The target is an SCP2 domain-containing protein from a Verrucomicrobiales bacterium.

Target sequence: MQGTEAVNEKYEFCSKKWVAHAKAYLKDAAVGEDLSDISVTFNEVFSDAPAHLDPDDEGRIGWYLRVEGGKVEVERGILDSADLTITVDYATVLPLARMVFEDNPKAAAEAQETMTAAAIAGKMKREGNDAAMASLSFMGGLHDALARRTA

Starting minibinder sequence: MTLEEFIKKLKKINEKGIEKIEKTDDPEELEEIVMEASRKNFKLFLEFAAEVKKSGGKAGKKIAGLLWFFFFHFFFYTFSDKYQKKKKN

Predicted complex (target, then binder):
């Protein structure tokens, strides 16, 4: 039930509780936004995921966003096809998922170096059209909001 | 700078980075080109995000946050995609 979670409770990255928090944040952030003409799907997929997080046969977990018909859907899982899919190694992204960037350009620069190096090493893939996300400005605070609650 | 100016400058950096990647087969040189191009994009992004944050109050903070989100998930990875494609060939 809503309201049973402690203030400052943290959740394991991309666990069911973590995704439930992302869902709550995004639905609230969308209040008052005109999304009626937007149709966007986005997967974020994490490879080599910990076994206790119930990865699929390929070792993956993930979460997705669907904005369609004025509605926001956020669930744990991976859509078969999306306008944009990001796949990244779970262990590689985890430190960045905990890192708050607001007013901390040094941390953001470190994160940029880490993600570029990960992509060079083949630990990250991007499929689809990143321009699809440009219409979702209500998501602007998502990263930091999640980072504050990521264990 | 305006959003239009930012997009134009970003496109120019991307075009130059891709051009350099296409001109070399040396893995160490390719890695350095990708890192350098990504740093240029990051520097440009920081300048634009700071201006938007300063001028925009609450709306500016949301837009700057969106630019950070896009930056980490979308803009930096273009060069890495080109690097992986070239390494595969």

Every structure and binding outcome described here was computed, and none was measured.

## Variant 1: positions 68 and 72

W68M+F72V, in the binder's third helix, was predicted to boost binding. M68 kept the tryptophan's contact with target A108 and also reached target F101. Binder F72 had rested against target F101 and A111, whereas V72 only grazed F101 and M115. Smaller nonpolar side chains may have fitted this patch more easily, though neither mutation was tested alone. The variant became the parent sequence.

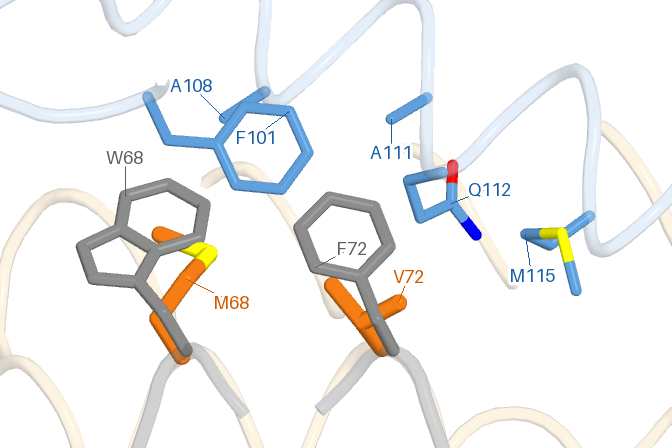
W68M and F72V near target F101, A108 and M115, with old side chains gray, new ones orange and target residues blue. Here and below, any dashes link polar atoms that lie close in one sampled model; a bond that most other predictions lack is treated as absent in the text.

## Variant 2: positions 34 and 42

V34A+F42H was predicted to diminish binding sharply. In the parent's second helix, V34 lay against target I120, and F42 covered target A108, A109 and Q112. The variant could not be placed reliably on the target. Both mutations reduced hydrophobic surface, a plausible cause, and the pair was discarded.

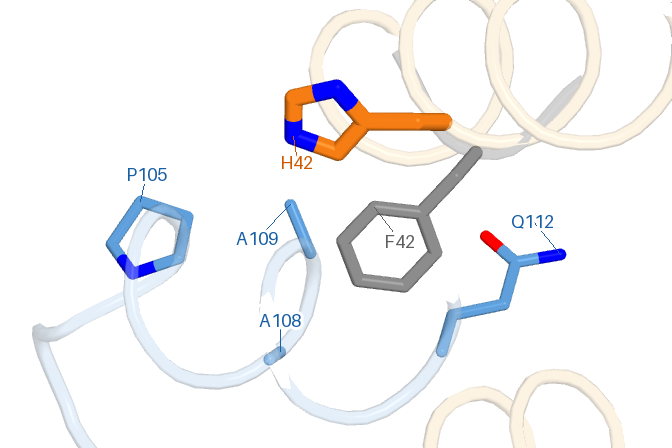
F42H beside target A108, A109 and Q112.

## Variant 3: position 62

K62R left predicted binding essentially unchanged. Arginine preserved the lysine's salt bridge from the third helix to target E33 and added a contact with target F138. That brought no evident benefit, so the parent sequence stood.

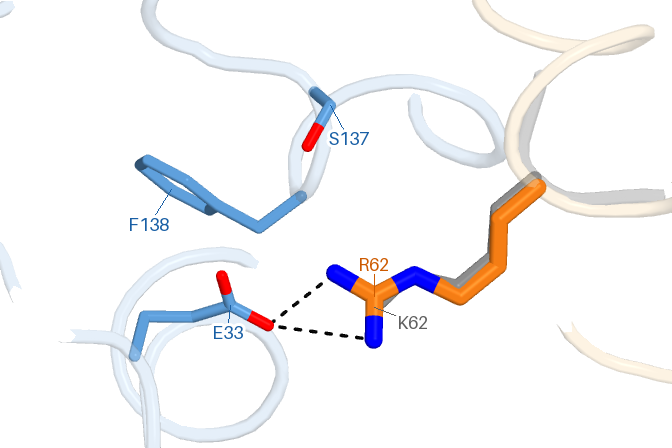
K62R with target E33, S137 and F138.

## Variant 4: positions 39 and 66

For R39E+L66E, the prediction was greatly diminished binding. Binder R39, in the second helix, had formed a salt bridge with target E113, while L66, in the third, touched target S137. No dependable binding arrangement emerged. Glutamate could have been repelled by E113 at one position and costly to bury at the other. Neither mutation was kept.

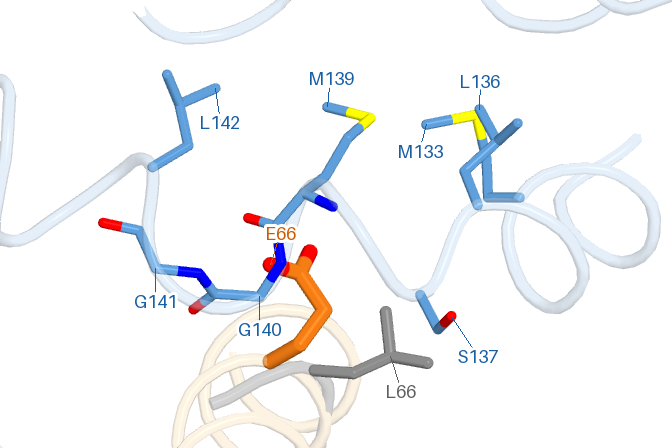
L66E near target L136, S137 and M139, with the variant laid onto the earlier design's pose.

## Variant 5: positions 46 and 70

L46Q+F70L was predicted to boost binding substantially. Binder L46, in the second helix, had only brushed target P105, but Q46 settled against it and hydrogen-bonded to its backbone. Binder F70 had grazed target D130, and L70 had no consistent partner. Nearby, binder F69, H73 and F74 gained contacts with target L136, M133 and A134, respectively. The new hydrogen bond, closer seating of the third helix, or both may have helped. This became the parent sequence.

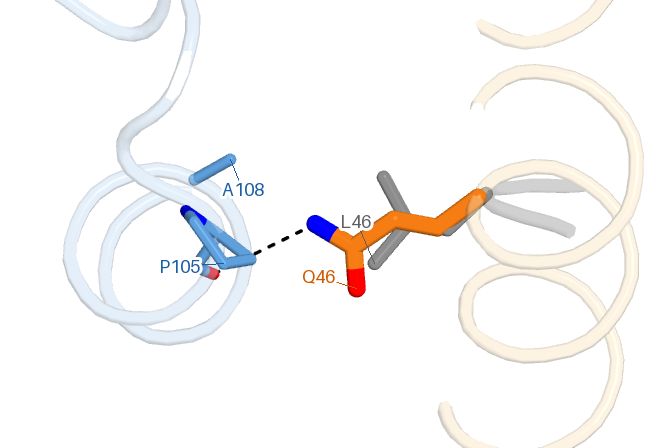
L46Q beside target P105 and A108.

## Variant 6: position 62

On this parent, K62R was predicted to diminish binding. Neither lysine nor arginine made a lasting contact with the target, so the contacts did not explain the result. Lysine stayed.

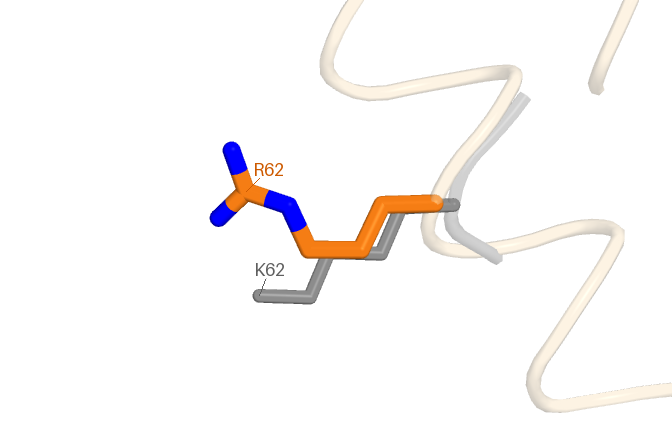
K62R, with no target residue close enough to be drawn.

## Variant 7: positions 66 and 81

L66I+D81E made little difference to predicted binding. In the third helix, I66 met target S137 more fully than leucine had, and E81 kept the aspartate's salt bridge to target R126 while lying closer along it. Binder K53 gained a salt bridge to target E102, but binder F74 lost target A134. These conservative swaps preserved each side chain's chemistry and were not adopted.

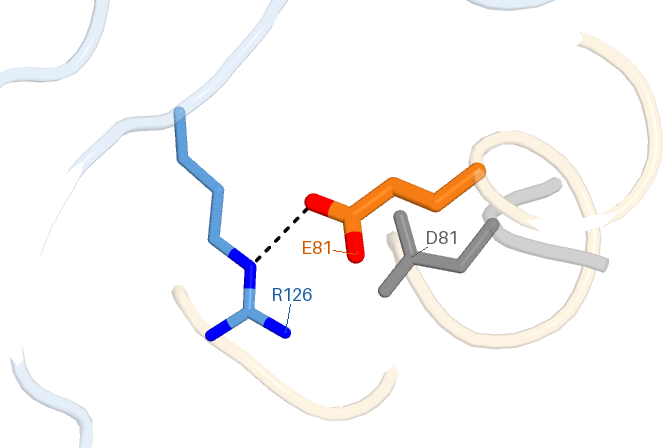
D81E with target R126.

## Variant 8: positions 42 and 73

A steep drop in binding was predicted for F42I+H73Y. Binder F42 had covered target A108, A109 and Q112, and binder H73 had leaned on target M133. The variant's placement was too uncertain to assign new contacts. Branched isoleucine may have matched the ring's surface poorly, or tyrosine may have crowded the third helix's interface. The parent was retained.

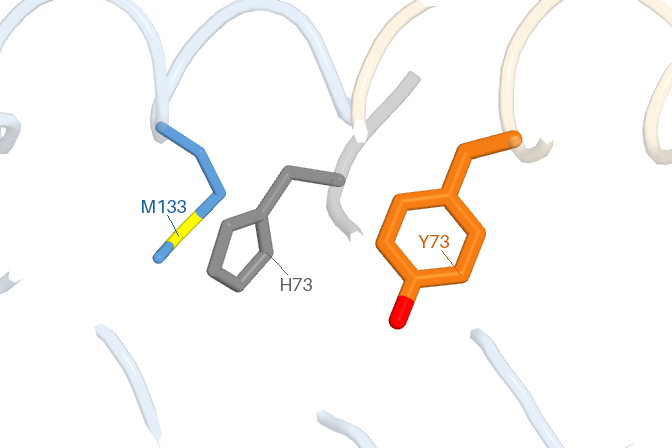
H73Y near target M133, with the variant laid onto the earlier design's pose.

## Variant 9: positions 35 and 39

M35Q+R39K was predicted to diminish binding markedly. From the second helix, M35 had spanned target E113, T116 and I120, but Q35 reached only T116. Binder K39 still touched target E113 but lost arginine's salt bridge, so a positive charge alone did not preserve that pairing. Binder F69, H73 and F74 also lost their contacts with target L136, M133 and A134. The pair was dropped.

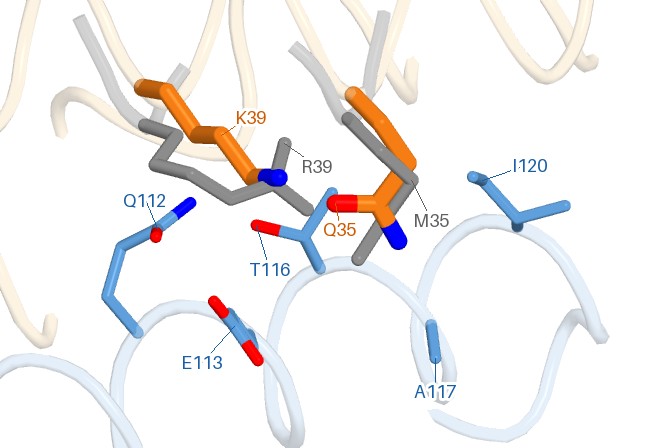
M35Q and R39K facing target E113, T116 and I120.

## Variant 10: positions 71 and 87

With F71V+K87L, predicted binding diminished. In the third helix, F71 had rested on target Q112, which V71 merely skimmed, and L87 lost the lysine's faint contact with target I120. The binder shifted: its L70 reached target M133, while its Q46, F69 and H73 lost contacts with target P105, L136 and M133. Either mutation could have been responsible, and neither was carried forward.

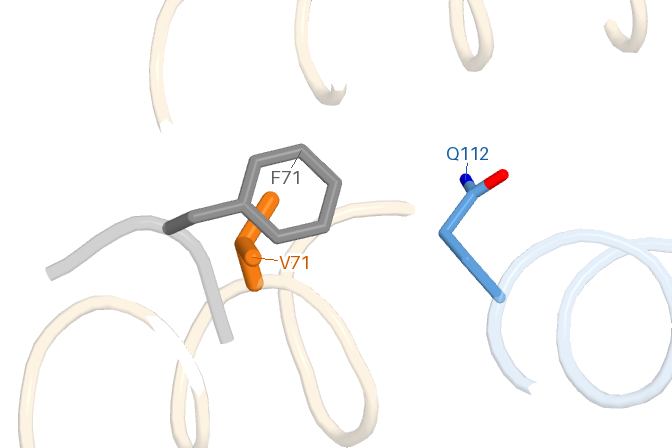
F71V beside target Q112.

## Variant 11: positions 12 and 77

K12E+Y77R was predicted to diminish binding severely. Position 12, in the first helix, had no stable target contact before or after. Binder Y77, in the third, had lain across target M124 and R126. R77 instead formed a salt bridge with target D130 and a hydrogen bond to the backbone of target G128. The binder moved, gaining an F75 contact with target T116 but losing contacts at target M133, A134 and L136. The new polar bonds may have been poor compensation for the ring, although K12E could also have contributed. The variant was set aside.

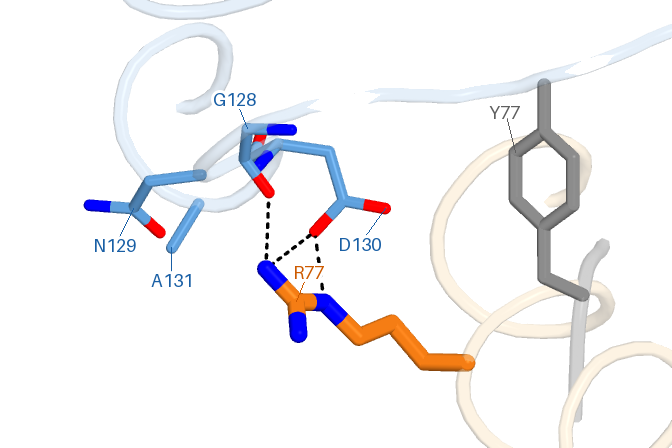
Y77R near target G128 and D130, with the old binder laid onto the new pose.

## Variant 12: positions 35 and 39

Predicted binding fell greatly with M35H+R39S, and no reliable complex was obtained. Histidine lacks the flexible nonpolar chain that binder M35 laid across target E113, T116 and I120, and serine cannot reproduce binder R39's salt bridge to E113. As in variant 9, the two losses could not be separated, and the parent stood.

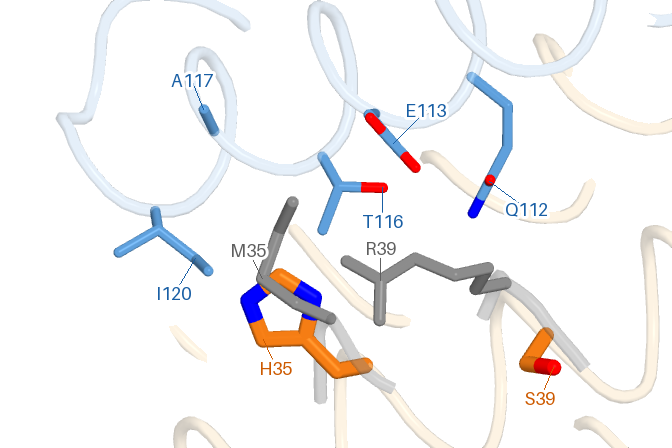
M35H and R39S near target E113, T116 and I120.

## Variant 13: position 71

F71G was predicted to boost binding. Removing the ring left only a slight contact with target Q112. Binder S38 now met target T116, and binder L70 met target M133 and A134, while binder Q46, F69 and H73 gave up close contacts with target P105, L136 and M133. Glycine usually destabilizes a helix, but here it may have made room for closer seating. Valine, tried only alongside K87L, might have been too bulky still. This became the parent sequence.

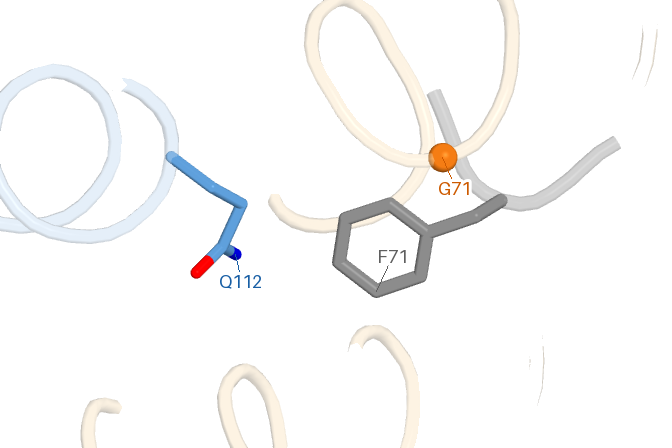
F71G beside target Q112.

## Variant 14: positions 42 and 83

F42H+Y83F was predicted to diminish binding greatly. Binder H42 kept the contacts with target A108, A109 and Q112, adding hydrogen bonds to Q112 and the A109 backbone. In the third helix, F83 touched target I120 as tyrosine had. Binder V72 and H73 gained target M115 and I86, but binder M35, F69 and L70 lost target A117, M139 and A134. The hydrogen bonds may not have repaid the cost of burying a more polar ring. The pair was not kept.

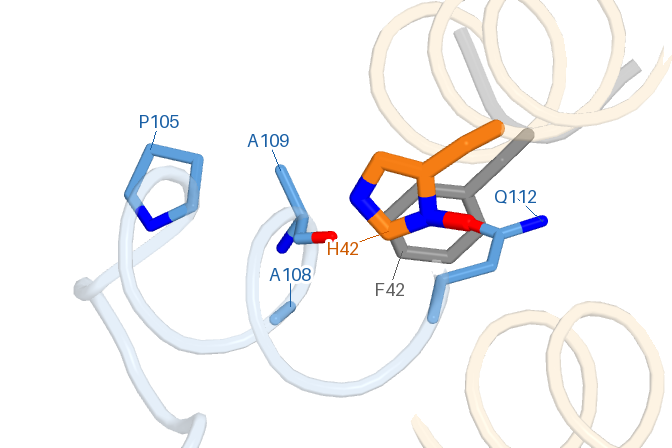
F42H with target A108, A109 and Q112.

## Variant 15: positions 62 and 83

The prediction for K62R+Y83F was diminished binding. Binder R62 kept the salt bridge to target E33 but traded target S137 for F138 and A29, hydrogen-bonding to the A29 backbone. Binder F83 stayed against target I120. Binder F69 and V72 found new partners, while contacts with target A117, M139 and A134 again disappeared. The parent was unchanged. The decline was milder than in variant 14, which hinted that F42H had done much of the harm there.

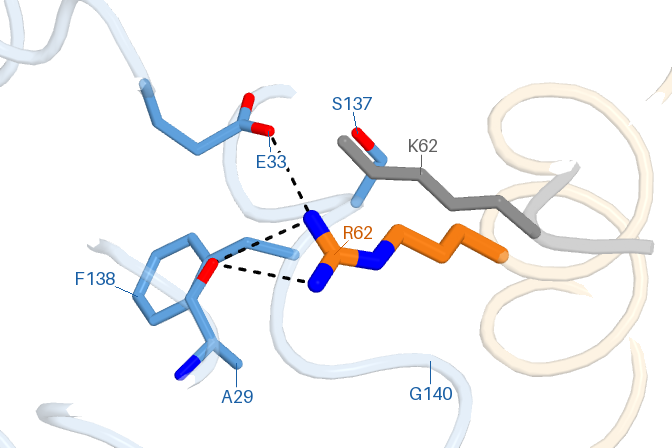
K62R among target A29, E33, S137 and F138.

## Variant 16: position 62

K62R alone was predicted to diminish binding. Arginine again held target E33 and exchanged target S137 for A29 and F138. Binder V72 gained target Q112, but binder F69 and L70 lost target M139 and A134, and binder H73 lost its hydrogen bond to target H143. In this parent, arginine's reach may have unsettled the third helix. Lysine remained.

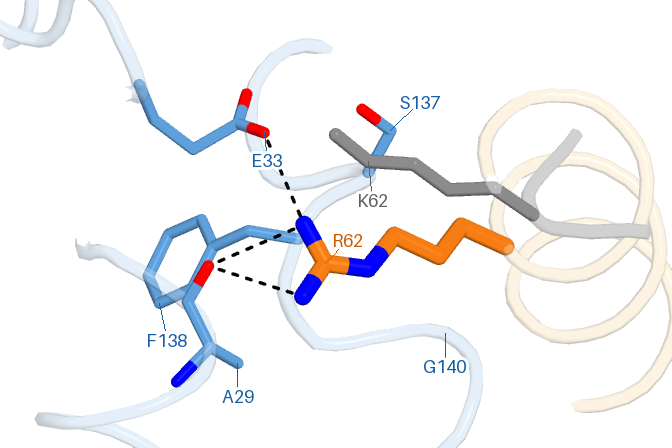
K62R near target A29, E33 and F138.

## Variant 17: positions 62 and 77

K62R+Y77R was predicted to diminish binding. Binder R62 behaved as in variant 16. Binder Y77 had covered target I86, M124, K125 and R126, whereas R77 only hydrogen-bonded to the target G128 backbone. Binder H73 and F75 gained contacts, but those with target A117, M139 and A134 were lost. Because K62R was unfavorable alone, the share due to Y77R was unclear. Neither was adopted.

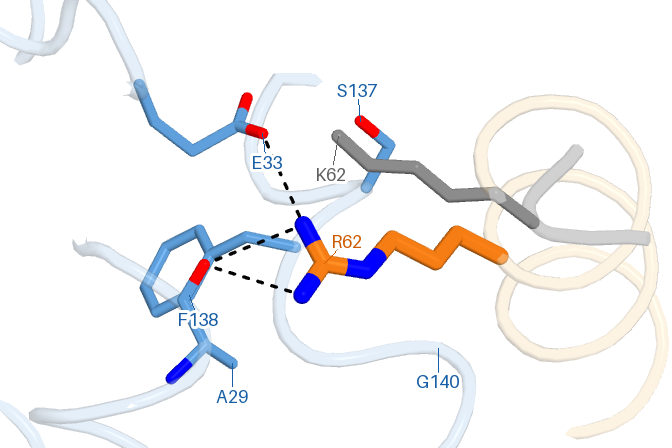
K62R with target A29, E33, S137 and F138.

## What the predictions favor

Variant 13 was the best design, carrying L46Q+W68M+F70L+F71G+F72V. Its complex was modelled with confidence, and it was predicted to bind far better than the starting design.

Final sequence: MTLEEFIKKLKKINEKGIEKIEKTDDPEELEEIVMEASRKNFKLFQEFAAEVKKSGGKAGKKIAGLLMFLGVHFFFYTFSDKYQKKKKN

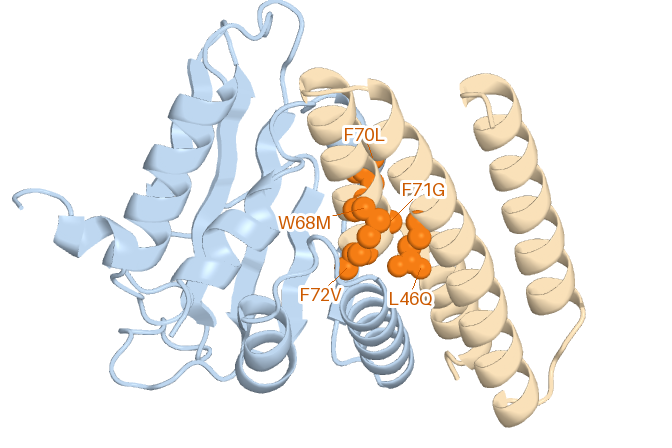
The final complex, with the target pale blue, the binder pale orange and side chains that differ from the start shown as orange spheres.

On the binder's second helix, the predictions favor nonpolar V34 and M35 against target I120, R39 paired with target E113, and a hydrophobic ring at 42 over target A108, A109 and Q112. Glutamine at 46 offers a hydrogen bond to the target P105 backbone. These preferences came from paired mutations, so individual contributions remain uncertain.

On the third helix, they favor less bulk at 68, 70, 71 and 72, with only glycine at 71 tested alone. Binder F69, L70 and F74 supply hydrophobic contact around target M133, H73 hydrogen-bonds to target H143, and Y77 covers the target strand around M124. Lysine at 62 and an acid at 81 complement target E33 and R126.

The predictions argue against polar replacements at 35, 42 and 66, giving up arginine at 39, and introducing arginine at 62 or 77. Extra hydrogen bonds or salt bridges repeatedly failed to boost predicted binding when hydrophobic contact around target M133, A134 and M139 was lost.